Shaping a nanobody against a Lreu_0056 family protein

The target is a Lreu_0056 family protein from Limosilactobacillus reuteri, possibly a single domain of it.

Target sequence: MTAQQSSSSNKAQEQSSSTSTASESNLSPQQLGTLVALYQDPDWFKEYLKDGIMYYGTEDGSGKEIAGYNYVTANGDPTSYIYFKQNGDDVTIKQVIPEGDESVAEASLHTKHITVSRLLSDYYVNQSQKDEVNGYADQLKPESQYQSDMENKN

Starting nanobody, 124 residues: QVQLVESGGGLVQPGGSLRLSCAASGFNIKYYVMAWFRQAPGKEREGVSWLFGASGRTTYVDSVKDRFTISRHNANNTVYLQMNMLKPEDTAIYYCAAGGFGSPGILDSDFDYWGQGTQVTVSS

Computed backbone of the complex, before any changes:
Amino acid sequence: MTAQQSSSSNKAQEQSSSTSTASESNLSPQQLGTLVALYQDPDWFKEYLKDGIMYYGTEDGSGKEIAGYNYVTANGDPTSYIYFKQNGDDVTIKQVIPEGDESVAEASLHTKHITVSRLLSDYYVNQSQKDEVNGYADQLKPESQYQSDMENKN
Amino acid sequence: QVQLVESGGGLVQPGGSLRLSCAASGFNIKYYVMAWFRQAPGKEREGVSWLFGASGRTTYVDSVKDRFTISRHNANNTVYLQMNMLKPEDTAIYYCAAGGFGSPGILDSDFDYWGQGTQVTVSS
């Protein structure tokens, strides 16, 4: 009977199981939305997030160019939506930008692209950046909370 | 409590001017879509002008472009509608409205809060 116990415990490091840590393959919509918003307009995003008026959601209107896109928005203001959709490393970003005398309903979507790799290398490298981005992502509110916030807080 | 109180309506001759005010309380107008609507007798309430708080952009219905100007004074939490070159067809009750969540978010049904209205009458 050989009950040999190998007591080699010098390499069994338990990996941290933090679910808030983003990577290219497991970004939450809130994390990706935060990274996109920091890329698009960081001062605007941080100010409105601090003021508690940034919301997130998913556009589910079939037949629209933005169907299936995630978004972030300031209070649902039609001029404040940043739509985004990830396909692999590519992130497609769409915004409504009225030109000239166009109404918001007439304005075209302006499209740009960025990679998740670039967003992570710019905003998500050291622990301080990761904590900051994860903290911002946690402050985004689901759109279902808007009515309650408008009427009351707490 | 969210409240909107309009003032500045009255009787004016064609070609004249009026400035409407909408004093808001219970929320900060800086962060919301603010709008003016109007309703003439026997007609549906229609949008006139919008101020999109998140971008600062303004939009107008075609019939009032270049005559009406929406603006805000954030320190007083007040929205204004400057109405110039008034015409008899501008006669209506004018309402201030706030809020709404949706795309495009500019129709009557997209606004959750309304003032009681102020009468504007353009008549010789």

The site combines helices, strands and loops. On the target, it includes a helical patch around W44, E47, Y48 and D51, the stretch from T73 to T79, an acidic loop following P98, and the helical residues E143, Y146 and M150. The nanobody meets it with all three binding loops, CDR1, CDR2 and CDR3, and is numbered sequentially, without an antibody scheme.

Every structure and every change in binding described here comes from a model's prediction, not from measurement. Each mutant is built on the running best and compared with it.

Q: What does A98→L, at the base of the nanobody's CDR3, do to the starting design?

A: It brings a predicted gain. Leucine only grazes target M150, as alanine did, but backbone hydrogen bonds appear elsewhere, from binder Q1 to target K153 and binder G102 to target G76. The larger side chain may help seat the loop. This mutant becomes the running best.

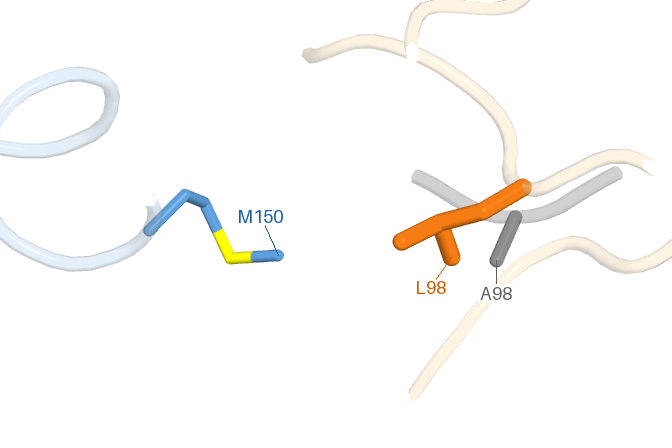
A98→L beside target M150, with the old side chain in gray, the new one in orange and target residues in blue. Dashes in these pictures mark polar contacts in a single prediction; the text goes by what most predictions agree on, which may be fewer bonds.

Q: How does F101→T fare, further along CDR3?

A: It is predicted to be severely damaging. The phenylalanine lies against target Y55, T73, N75, G76, E143 and Y146. With the small, polar threonine, the model cannot place the nanobody reliably, so there are no new contacts to interpret. F101 stays.

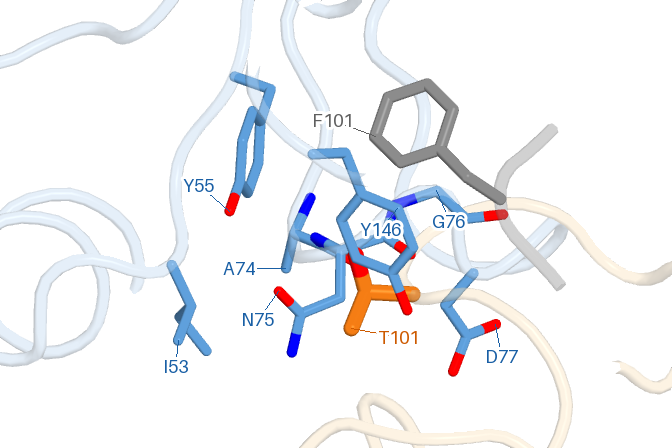
F101→T laid onto the earlier design's pose, near target Y55, N75, G76 and Y146.

Q: What about R57→Y in CDR2?

A: This is expected to enhance affinity. In the running best, arginine rests against target P98 and hydrogen-bonds to the backbone of target G100 and E102. Tyrosine preserves all of that and adds contact with target V104. Its ring plausibly suits the nonpolar proline and valine while its hydroxyl reaches the backbone. Y57 is carried forward.

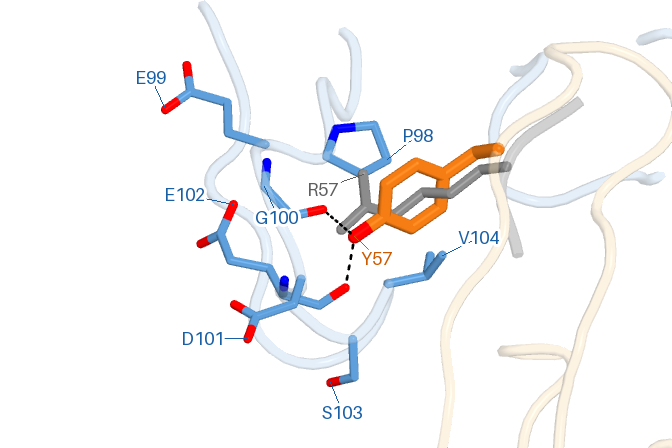
R57→Y beside the target loop from P98 to V104.

Q: And if that position takes Y57→V?

A: The result is a predicted loss. Valine has no lasting hold on the target, giving up the tyrosine's packing and hydrogen bonds, and a new contact between binder I106 and target A105 does not compensate. Reach and a hydrogen-bonding tip seem to matter here, so tyrosine remains.

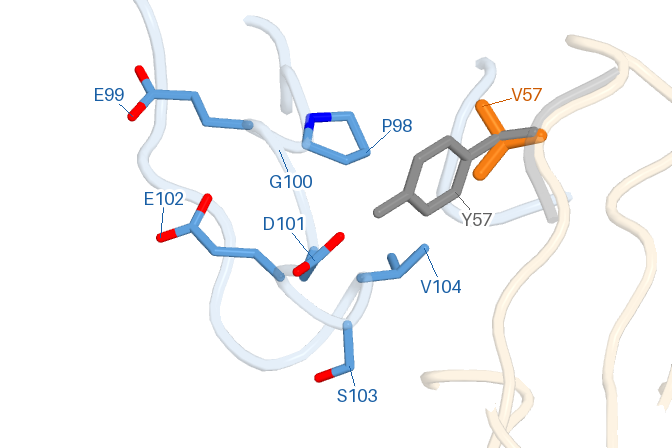
Y57→V with target P98, G100, E102 and V104.

Q: What comes of A54→T/I106→G, in CDR2 and CDR3 respectively?

A: The pair is predicted to be advantageous. Binder A54 sits against target D77 and makes backbone hydrogen bonds to target W44 and D77. Threonine keeps these, adds a backbone bond to target Y48, nestles against Y48 and A74, and offers its hydroxyl to D77. Glycine at binder 106 gives up only a faint touch on target V104, while binder T59 gains hydrogen bonds to the backbone of target D101 and E102.

The contacts point toward threonine, but neither mutation is tested alone. Both join the running best.

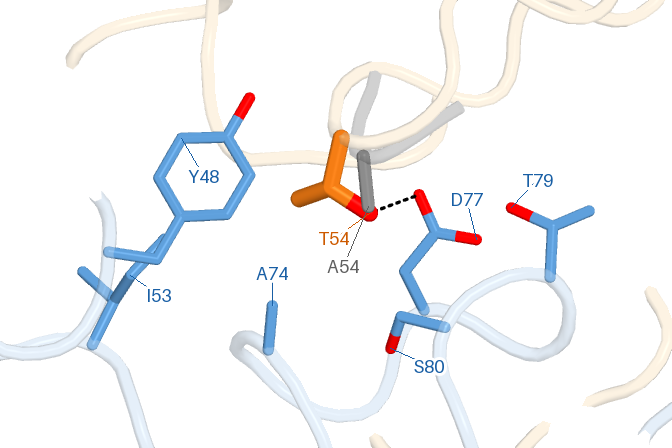
A54→T among target Y48, A74, D77 and T79.

Q: What is the effect of F27→I in CDR1?

A: A large loss is predicted. The phenylalanine merely brushes target K153, and isoleucine makes no consistent contact, so direct interactions explain little. Elsewhere, binder Y32 loses target N75, and binder T54 and T59 lose their bonds to target Y48 and D101. The ring may support CDR1 from within, and it is retained.

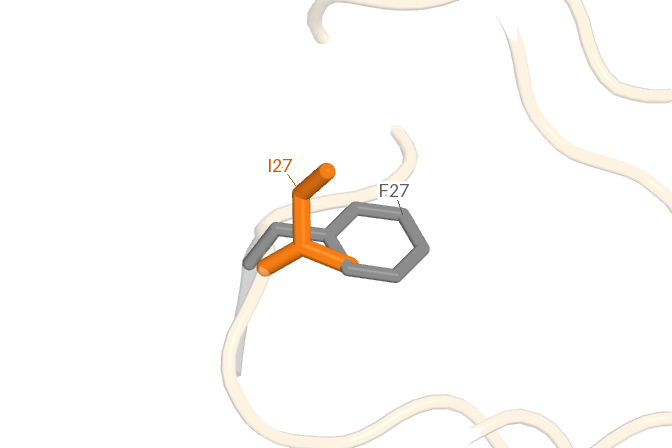
F27→I with the old binder laid onto the new pose and no target residue close enough to be drawn.

Q: Where does G100→R in the binder's CDR3 lead?

A: It is expected to reduce affinity. Glycine lightly touches target G76, and arginine finds only a glancing contact with target N154. Meanwhile target D101 loses its backbone hydrogen bond from binder T59 and its salt bridge with framework K65. Perhaps the bulk disturbs how the nanobody sits. Glycine stays.

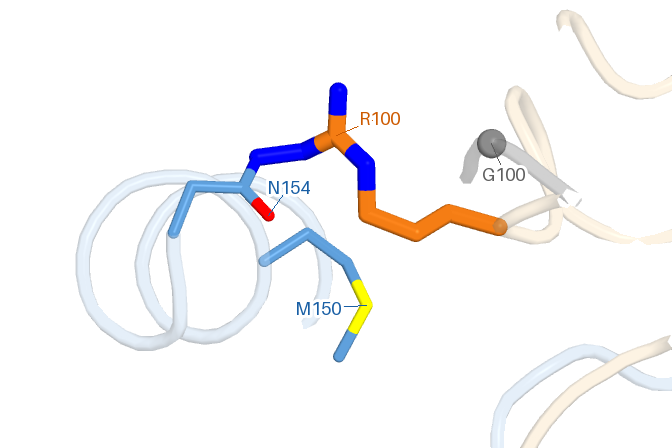
G100→R near target M150 and N154, with the old binder laid onto the new pose.

Q: How does F101→T behave now that the running best also carries Y57, T54 and G106?

A: Again the predicted loss is large. Threonine reaches target G76 and Y146 but leaves Y55, T73, N75 and E143 without the ring's contact. Binder Y32 and V33 also come away from target N75 and D77. The phenylalanine appears to anchor more than its own neighbourhood, and it is kept.

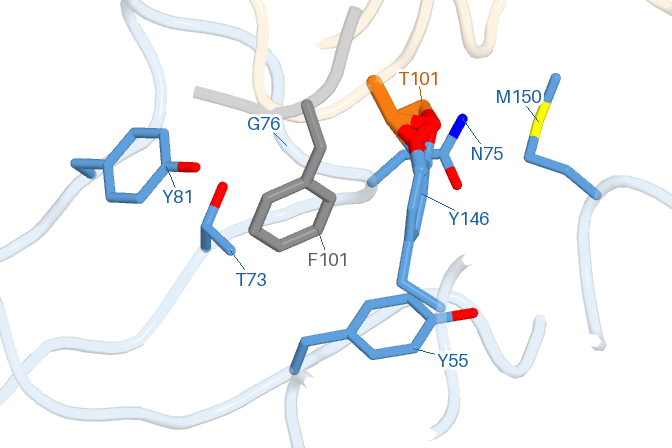
F101→T with target Y55, T73, N75, G76 and Y146.

Q: What happens with V33→G/T59→W, in CDR1 and CDR2?

A: Together they are predicted to be highly damaging. Glycine abandons the valine's contact with target D77. Tryptophan leans on target S103 in place of the threonine's hydrogen bonds to the target's D101 and E102 backbone. The salt bridge from binder K30 to target E47 also disappears. Either mutation could be responsible, and neither is adopted.

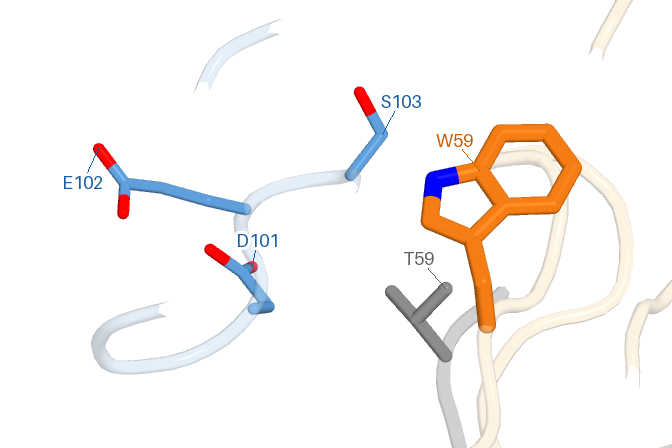
T59→W beside target D101, E102 and S103.

Q: What does L98→Y do at the base of CDR3?

A: It is expected to reduce affinity sharply. Tyrosine makes fuller contact with target M150 than leucine does, yet binder T54 loses its bond to target Y48, and binder T59 loses its bonds to target D101 and E102. Since leucine beats both alanine and tyrosine, the position seems to suit moderate bulk. L98 remains.

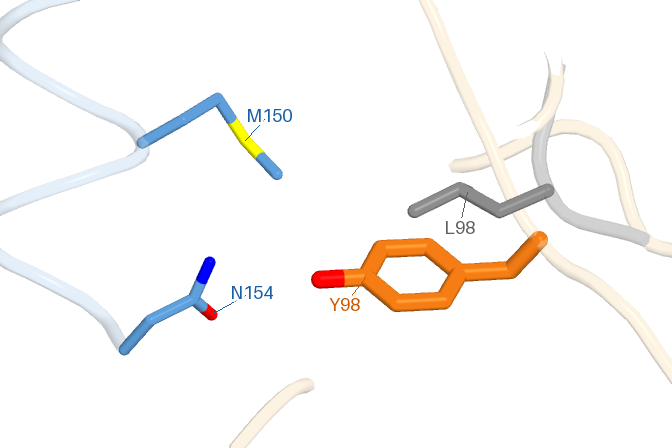
L98→Y near target M150 and N154.

Q: How about V33→T on its own in CDR1?

A: This gives a predicted loss. Valine fits against target D77, whereas threonine only skims D77 and P78. Binder F52 also loses D77, and binder T54 its bond to target Y48. Threonine has nearly the same shape as valine, which suggests that nonpolar character matters here, even beside an aspartate. Valine stays.

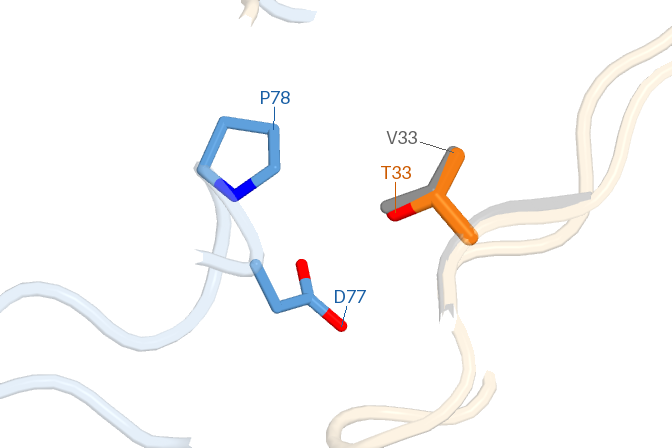
V33→T beside target D77 and P78.

Q: What follows from G53→Y in CDR2?

A: The model predicts a heavy loss. Tyrosine keeps the glycine's backbone hydrogen bond to target D77, adds one to the backbone of target A74, and presses against target Y48, I53, N75 and D77. But binder K30, Y31 and Y32 lose contacts with target E47, Y48 and N75 respectively. The ring probably intrudes on space CDR1 needs, so glycine is retained.

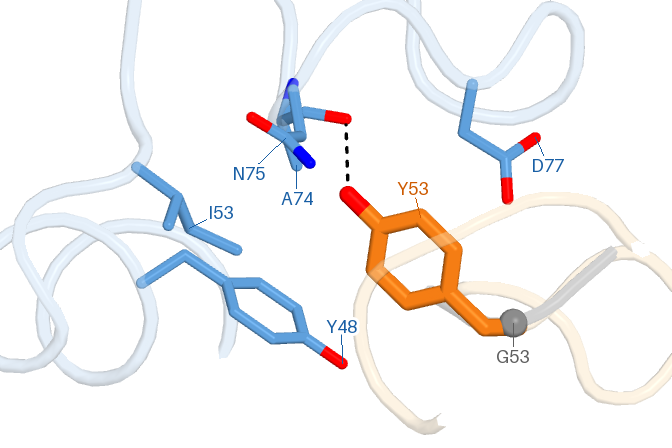
G53→Y among target Y48, I53, A74, N75 and D77.

Q: How do the neighbouring CDR3 mutations G100→R/F101→T fare together?

A: They are predicted to be very damaging. Unlike the glycine, arginine now hydrogen-bonds to target N75 and the Y146 backbone, and lies along those residues and M150. Threonine, though, keeps only a marginal hold on target G76, P78 and Y146. The nanobody shifts, and binder Y32 and V33 lose target N75 and D77. The arginine's contacts apparently cannot replace the ring, and the running best stands.

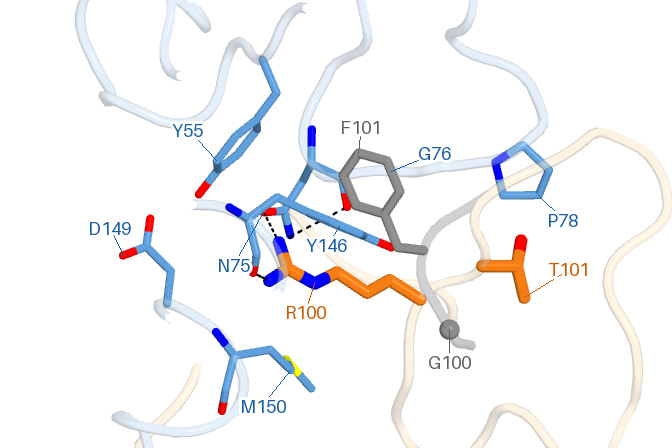
G100→R/F101→T with target Y55, N75, G76, Y146 and M150.

Q: And F101→T/D110→E, also both in CDR3?

A: Here too a large loss is predicted. Of the phenylalanine's partners, threonine retains only target Y146, and neither aspartate nor glutamate at binder 110 engages the target consistently. F101→T alone is enough for such a result, so this says little about D110→E. Both are left behind.

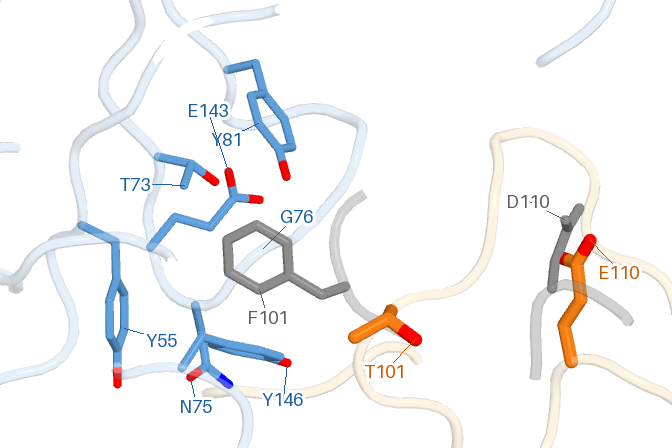
F101→T/D110→E with target Y55, T73, N75, E143 and Y146.

Q: What does Y57→D/P104→S do, across CDR2 and CDR3?

A: The pair is expected to reduce affinity greatly. Aspartate only grazes target T79 and P98, loses the tyrosine's hydrogen bonds, and brings negative charge toward an acidic loop. Serine trades the proline's packing against target A105 for light touches on target P78, V104 and A105, and may loosen CDR3. Their shares cannot be separated, and neither is kept.

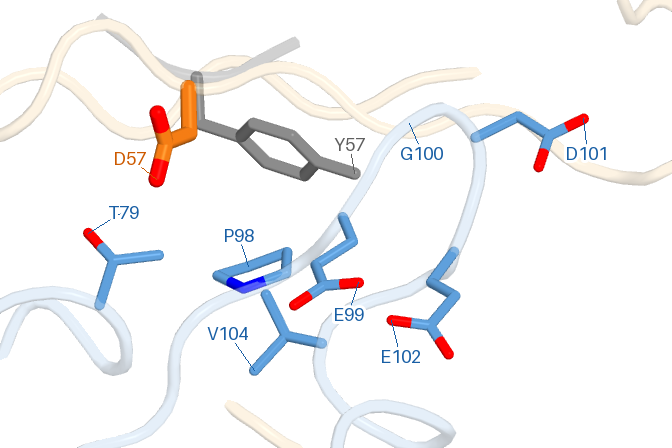
Y57→D with target T79, P98, G100, E102 and V104.

The overall best is therefore A54→T/R57→Y/A98→L/I106→G, a large predicted gain over the start, with a confidently modelled interface.

Final sequence: QVQLVESGGGLVQPGGSLRLSCAASGFNIKYYVMAWFRQAPGKEREGVSWLFGTSGYTTYVDSVKDRFTISRHNANNTVYLQMNMLKPEDTAIYYCALGGFGSPGGLDSDFDYWGQGTQVTVSS

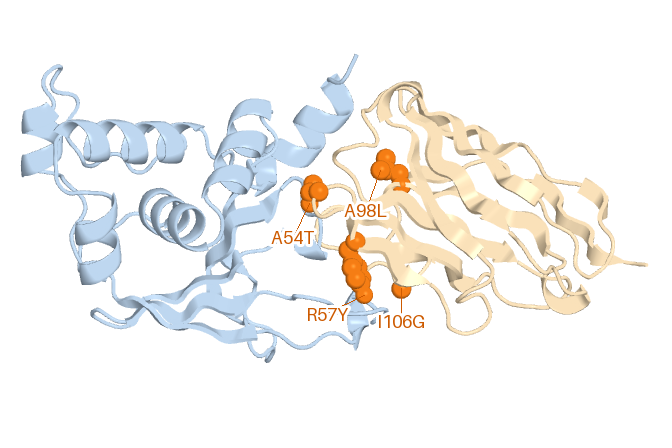
The final complex, with the target in pale blue, the binder in pale orange and the side chains that differ from the start as orange spheres.

What, then, does this target want from a binder? The predictions favor an aromatic anchor at binder 101, set between the target's Y55, its T73 to G76 stretch and Y146. Around target D77, they favor nonpolar valine at binder 33 and glycine at 53. Threonine at 54 fits there too, though its predicted gain is shared with G106. The acidic loop suits a long side chain at binder 57 that can both pack and hydrogen-bond, with tyrosine the best of those tried.

Binder K30, Y31, Y32, F52, S55, T59, K65 and P104 complete the modelled interface, though none is changed alone. Binder F27, a mid-sized L98 and G100 are favored despite little direct contact, perhaps because they shape the loops.

The predictions argue against trading the ring at binder 101 for threonine, shortening 57, making 33 polar, or placing bulky residues at 53 and 100 or tyrosine at 98. Extra contacts at one position are a poor bargain when they cost the rest of the interface its fit.